A phenylalanine on one of the target's strands lies amid the leucine, isoleucine and methionine side chains that make up much of the binding site. The target is a transcription regulator AsnC/Lrp ligand binding domain-containing protein from Nitrososphaerota, and the binder is an 86-residue minibinder. All structures and binding effects described here are computed predictions, not experimental measurements.

Target sequence: MQFVFIQGVLKPNMHSAFVLMNAELGKENHIVDEIKKIANVKEVYPVYGVYDVLMIIESDSMELLRETITSKVRKLDGIKSTLTMIIVKDQ

Starting binder sequence: QRLQLSVEVEVFYNDEDGDGVDVRVTTEEYDYYDEDKNTYIHISTITYDDYKNGIRTIAIAIFIYDYKENEAYFTIAIGAEPLPPQ

Predicted starting complex, target first:
């Protein structure tokens, strides 16, 4: 089993999410290119293995972060599925 | 007050045939405070089993908050493997 490792710095006033995606065959590069155009996207990578694309989002608004995932990413042509991990700070 | 973190997991399928979603998500979370270093460490382990596609995803998220420097660091390791039969 291979692991993808991502490291970085969190800012205390920022919200973060990590989104793994599966794409229709041959749509992986299209999806990466379209995601690069989205504001709040910190990084996007093609990945090898069971998933096709990994995206990292940062925003000072949790509502905008969720909207980006639901409205801009999920609606891209070629997205088959997404697994989203949202970092939630209690308090 | 001590920092509290958790990881919210959401799954979306673009599934036109309407077969539904057959998944299981398990999370384990650990918090540790190192008094000598004034550092908070949070570890989330997420296991996501997708029975429709036969895939298990394991994500390990490590968060380190350094109160002395007022900075937070993260490491995320994500791997996937086939679910065993049955």
């Amino acid at each position: 089993m291979q692991f993808v490792f991502i490291q970085g710095v969190l800012k205390p006033n920022m919200h973060s999410a990590f989104v793994l995606m599966n794409a229709e065959l041959g749509k992986e590069n299209h999806i990466v290119d379209e995601i690069k155009k989205i504001a709040n996207v910190k990084e996007v990578y093609p990945v090898y293995g069971v998933y096709d694309v990994l995206m990292i989002i940062e925003s000072d608004s949790m509502e905008l972060l969720r909207e980006t995932i639901t409205s801009k990413v999920r609606k891209l042509d070629g997205i088959k599925s997404t697994l989203t991990m949202i970092i939630v700070k209690d308090q | 007050q001590r920092l509290q973190l958790s990881v919210e997991v959401e799954v979306f399928y673009n599934d036109e045939d309407g077969d539904g979603v057959d998944v299981r998500v398990t999370t384990e979370e650990y918090d540790y405070y190192d008094e000598d270093k004034n550092t908070y460490i949070h570890i989330s382990t997420i296991t996501y089993d997708d029975y429709k596609n036969g895939i298990r995803t394991i994500a390990i998220a490590i968060f380190i908050y350094d109160y002395k420097e007022n900075e937070a660091y993260f490491t995320i390791a994500i791997g996937a493997e086939p679910l065993p039969p049955q």

In the starting model, the binder's first strand forms backbone hydrogen bonds along target K80 to D90, and its fifth strand does the same along target V4 to L10. Binder F74 and I76 rest against the site's phenylalanine, target F18. Below, residues belong to the binder unless assigned to the target. Each design is built on and compared with the running best, initially the starting sequence.

The first design carries A72I, at a fifth-strand alanine that touches target L10 and pairs with its backbone. Predicted affinity rises sharply. The isoleucine keeps both interactions and also reaches target P12 and K89, while E71 comes against target V9. The larger branched side chain probably covers nonpolar surface that alanine leaves open. A72I is carried forward.

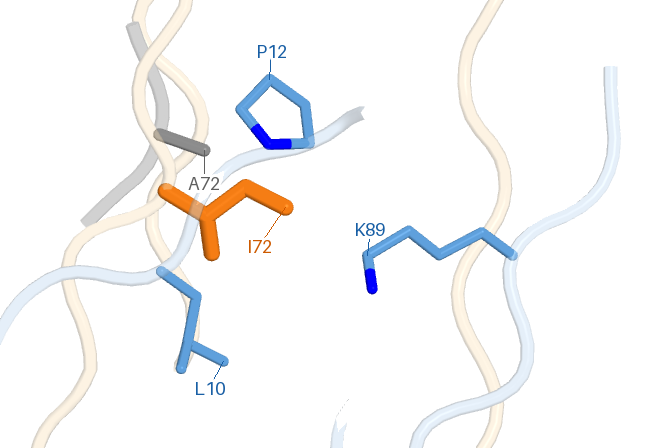
A72I is shown with target L10, P12 and K89, with the old side chain in gray, the new one in orange and target residues in blue. In every panel, a dashed line is a polar contact in that particular model; some don't hold up in repeat predictions, and the text doesn't count them.

F74Y+E81T alters the same strand, where F74 nestles among target I6 through L10, F18 and I56, and E81 touches target M1. Predicted affinity is about the same. Tyrosine retains these neighbours except target I56, and threonine still meets target M1, suggesting that either aromatic ring fits at position 74. Neither edit is kept.

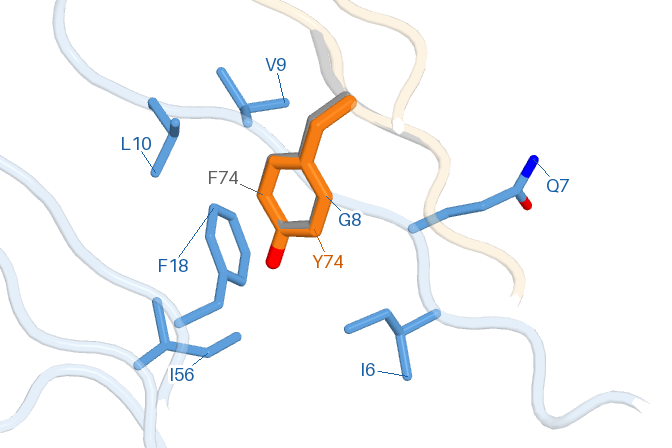
F74Y is shown among target I6 through L10, F18 and I56.

A61L enlarges a fourth-strand alanine that has no consistent contact with the target. The predicted effect is positive. Leucine reaches target F18 and M85, and Y48 settles against target L83. The added carbon atoms plausibly fill a hydrophobic gap between the two proteins. A61L joins A72I in the running best.

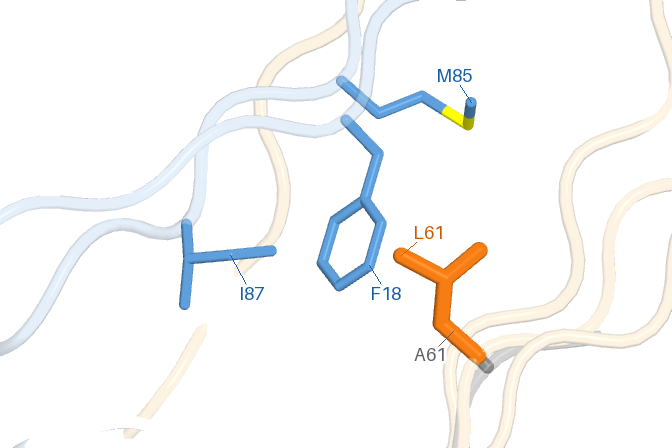
A61L is shown beside target F18, M85 and I87.

In Y48V+A80D, the original third-strand tyrosine lies against target L83 and the fifth-strand alanine against target V50. Predicted affinity is higher. Both contacts persist, and the aspartate adds a hydrogen bond to the backbone of target V50. Elsewhere, L5 meets target I87 and I76 meets target L54, while T57 loses its hydrogen bond to target Y51. The aspartate may help anchor this target loop, although its share cannot be separated from the valine's. Both edits are carried forward.

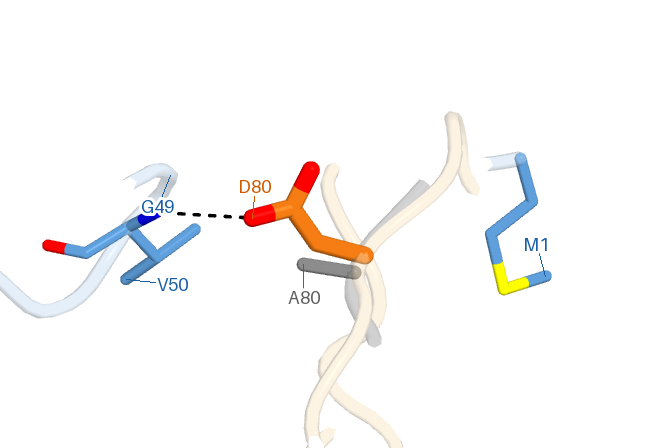
A80D is shown with target M1, G49 and V50.

E8N replaces a first-strand glutamate that forms a salt bridge with target R66 and pairs with the backbone of target I86. Predicted affinity is essentially unchanged. Asparagine gives up the salt bridge, keeps the backbone bond and touches target V88. The charge pair may contribute little, as is common when water competes for the partners. The running best stands.

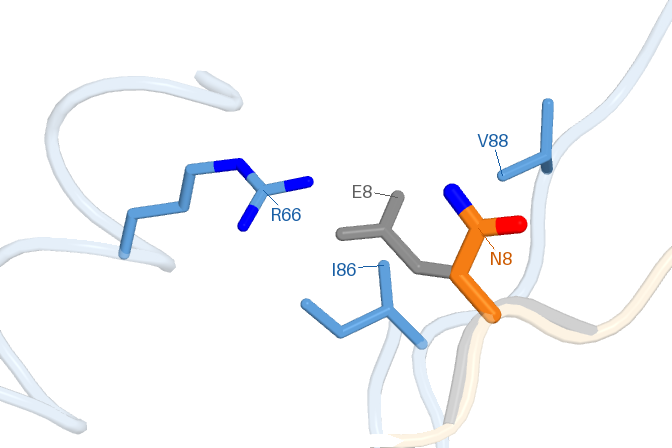
E8N is shown near target R66, I86 and V88.

N70M changes a fifth-strand asparagine that only grazes target P12. The predicted effect is neutral. Methionine makes similarly marginal contact, so its hydrophobic side chain apparently finds little to cover, and the edit is set aside.

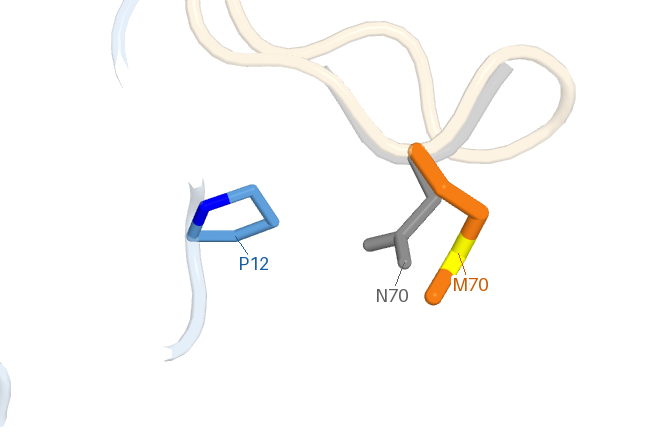
N70M is shown next to target P12.

Q1K+I46S alters the N-terminal glutamine, which has no stable target partner, and a third-strand isoleucine that touches target M85. Predicted affinity holds level. Neither new residue engages the target consistently, but A59 now meets target M85, perhaps making up for the missing isoleucine. The pair is not retained.

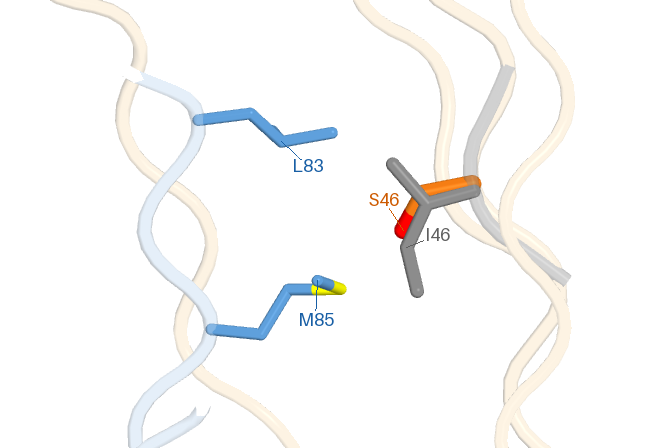
I46S is shown with target L83 and M85.

In Y65H+I76M, the fourth-strand tyrosine rests on target P12, while the isoleucine contacts target I6, F18 and L54 and bonds to the backbone of target I6. Predicted affinity falls. Histidine still touches target P12, and methionine preserves everything except the packing against target I6. A flexible, unbranched side chain may fit here less snugly than isoleucine, though the histidine could also contribute. Both edits are dropped.

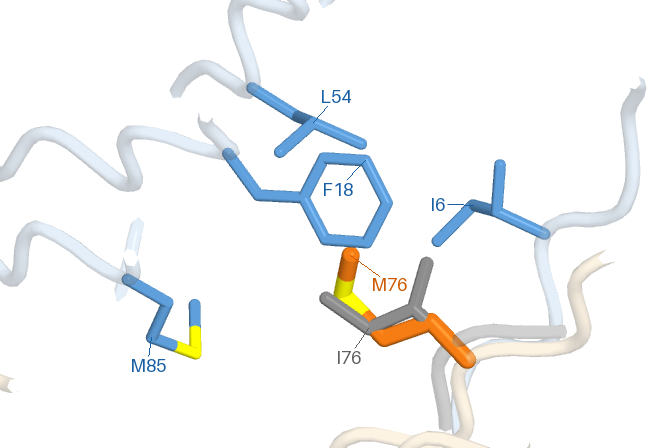
I76M is shown among target I6, F18, L54 and M85.

I58Q+I60E changes two fourth-strand isoleucines, the former lying against target M1 and the latter just brushing target F3. The predicted effect is strongly negative. Neither replacement holds a target contact. Packing also shifts elsewhere: L5, I46 and V48 leave target I87, M85 and L83, respectively, while V48 and A59 meet target M85 and D50 hydrogen-bonds to target Y51. Polar side chains may suit the target's nonpolar N-terminus poorly or disturb the seating of the binder's sheet, but neither edit can be singled out. The pair is discarded.

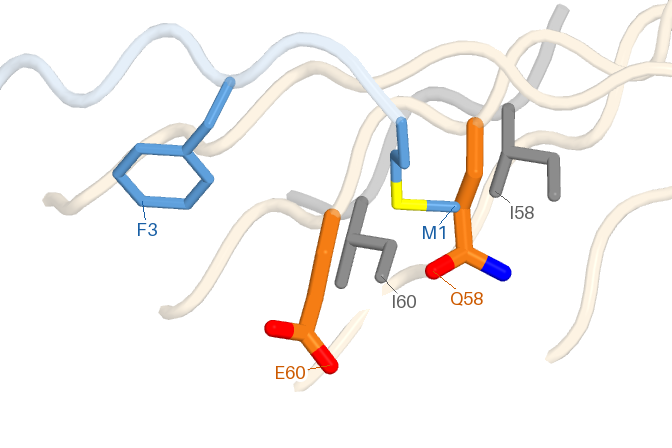
I58Q+I60E is shown with target M1 and F3.

I55A+F74R replaces a fourth-strand isoleucine touching target V50 and the phenylalanine surrounded by target I6 through L10, F18 and I56. Predicted affinity is much lower. Alanine still meets target V50. Arginine hydrogen-bonds to target S16, but retains only target L10 from the ring's surroundings and loses the backbone bond to target G8. Nearby F63, Y65 and E71 also lose contacts. A charge in place of the enclosed ring is the likely cause, although I55A is not tested separately. Neither edit is kept.

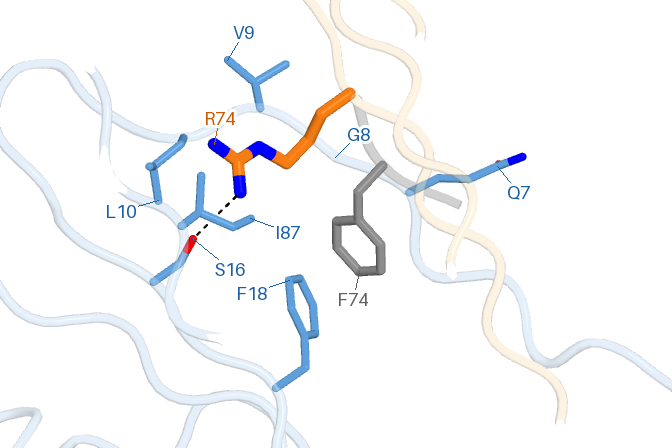
F74R is shown with target Q7 through L10, S16, F18 and I87.

F12W enlarges a first-strand ring that lies against target R74, at a position paired with the backbone of target T82. Predicted affinity stays about the same. Tryptophan keeps both interactions and adds target S81, but the extra surface seems to count for little. The running best retains phenylalanine.

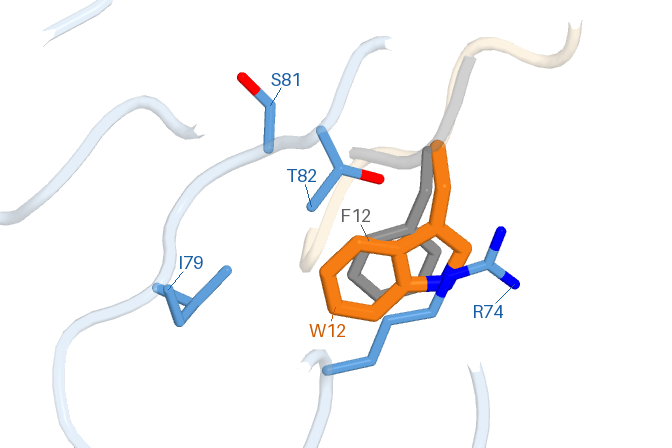
F12W is shown beside target R74, I79, S81 and T82.

S6V+F12Q changes that same neighbour of target R74, along with a serine bonded through its backbone to target V88. The predicted effect is neutral. Both backbone bonds survive and glutamine still lies along target R74, suggesting that position 12 does not require a ring. The edits are not carried forward.

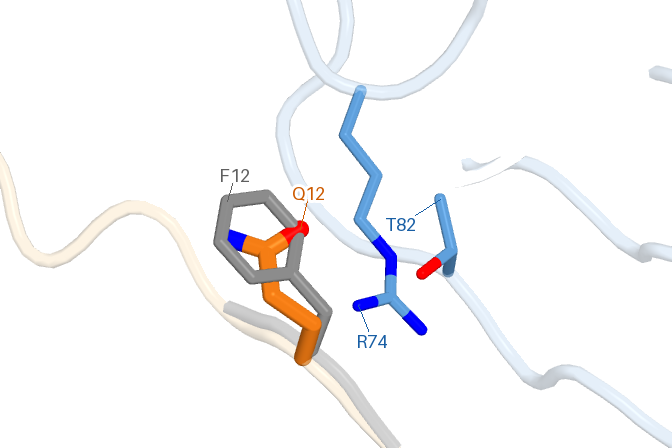
F12Q is shown with target R74 and T82.

E8D shortens the glutamate that pairs with target R66 and the backbone of target I86. There is no appreciable change in predicted affinity. Aspartate keeps the charge but makes only the backbone bond. As with E8N, the salt bridge appears dispensable, and the running best is unaltered.

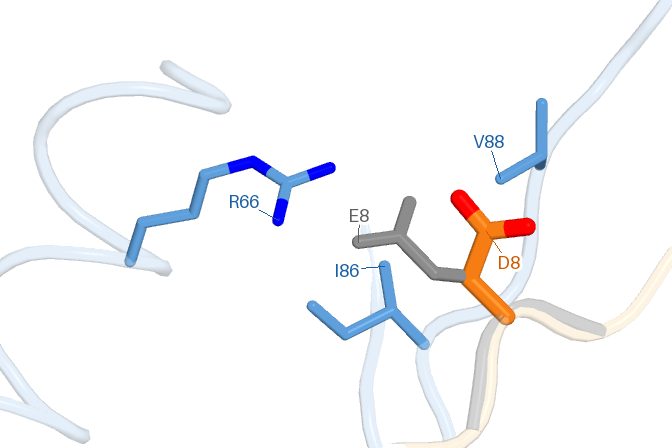
E8D is shown near target R66, I86 and V88.

In Y13F+N70D, the first-strand tyrosine contacts target S81 and the asparagine skims target P12. Predicted affinity is comparable to that of the running best. Both contacts remain as they were, implying little role for the tyrosine hydroxyl or for charge at position 70. Neither edit is adopted.

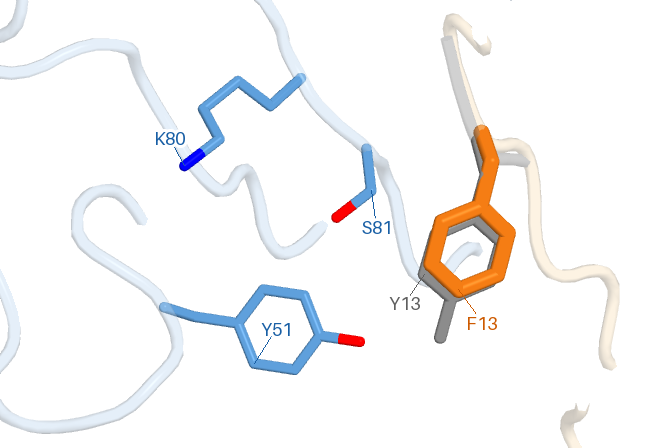
Y13F is shown with target Y51, K80 and S81.

F63L replaces a fourth-strand ring that touches target L10, F18 and I87. Predicted affinity remains level. Of these, leucine reaches only target I87. Meanwhile, I76 trades target L54 for target M85, L61 leaves that methionine, and L3 leaves target K89. The contacts do not explain why these losses are tolerated. F63 stays.

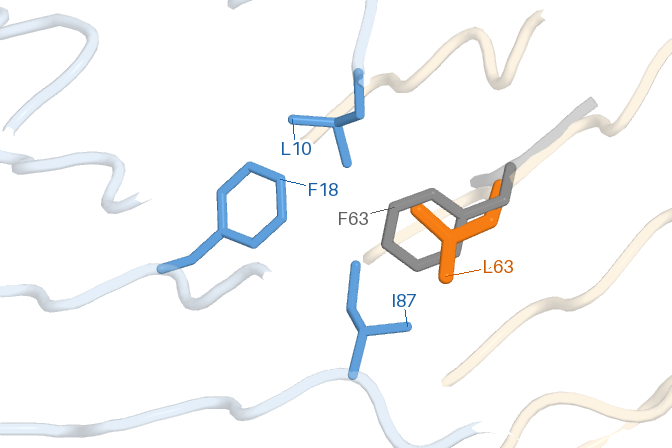
F63L is shown beside target L10, F18 and I87.

S6M lengthens the first-strand serine whose backbone pairs with target V88. The predicted effect is negligible. Methionine makes the same bond and nothing further, consistent with a position that acts through its main chain. The edit is left out.

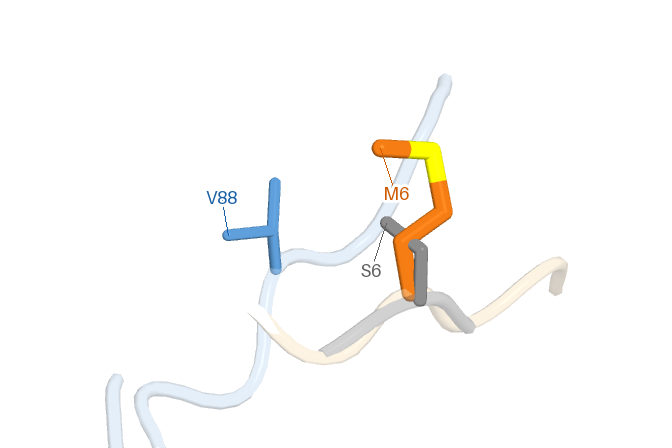
S6M is shown next to target V88.

E81I places a nonpolar side chain where glutamate touches target M1. Predicted affinity is essentially unchanged. Isoleucine maintains that contact while I58 loses its own with target M1, so one hydrophobic partner may simply substitute for another. The edit is not kept.

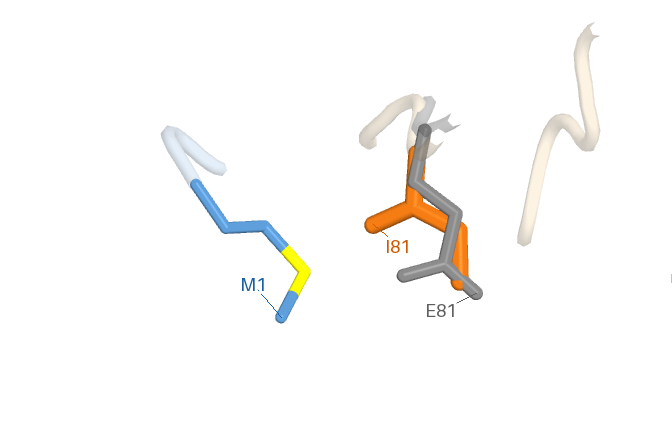
E81I is shown with target M1.

V7I+F12Y alters first-strand residues that rest on target M85 and R74, respectively. Predicted affinity neither rises nor falls appreciably. Isoleucine extends to target I87, tyrosine reproduces the phenylalanine's interactions, and E8 comes against target I86. Modest extra bulk along this strand seems to add little, and the running best stands.

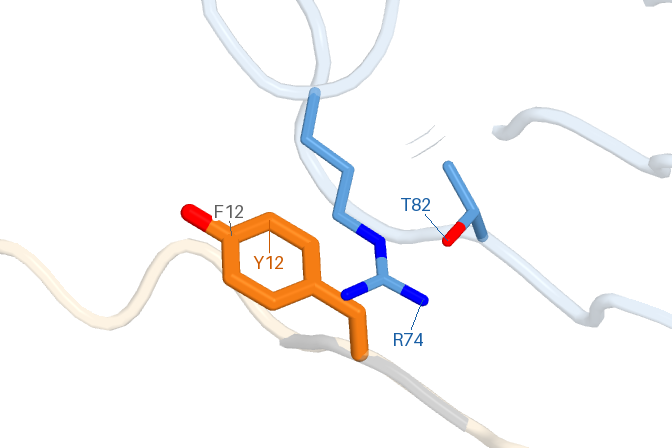
F12Y is shown beside target R74 and T82.

The best design overall is A72I+A61L+Y48V+A80D, with a confidently modelled interface and a predicted affinity far higher than that of the start.

Final binder sequence: QRLQLSVEVEVFYNDEDGDGVDVRVTTEEYDYYDEDKNTYIHISTITVDDYKNGIRTIAILIFIYDYKENEIYFTIAIGDEPLPPQ

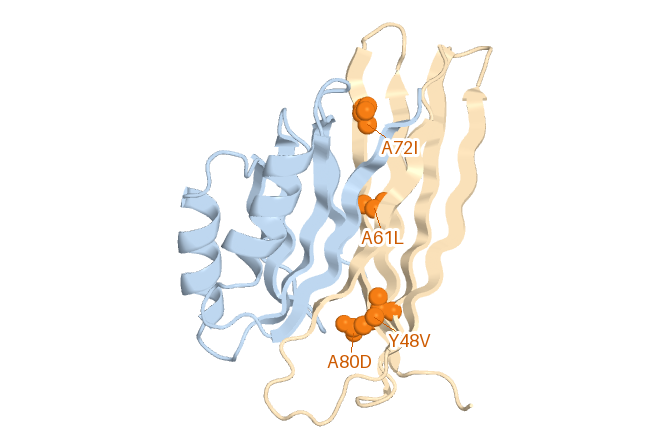
The whole final complex is shown with the target in pale blue, the binder in pale orange and side chains that differ from the start as orange spheres.

Against this target, the predictions favor a binder that pairs its backbone with both target strands, V4 to L10 and K80 to D90, and fills the space between them with hydrophobic side chains. Around target F18, this means an aromatic ring at binder position 74, leucine at 61 and probably isoleucine at 76, with isoleucine at 72 covering target L10 and P12. Valine at 48 and aspartate at 80 are favored as a pair, the aspartate bonding to the backbone of target V50.

The first strand appears more permissive: positions 6, 8 and 12 accept varied side chains while keeping their backbone bonds, and the salt bridge from E8 to target R66 brings no clear predicted benefit. The changes to avoid, each inferred from a paired edit, are a charged residue in place of the ring at 74, polar or charged residues replacing both isoleucines at 58 and 60, and, less severely, methionine at 76 together with histidine at 65.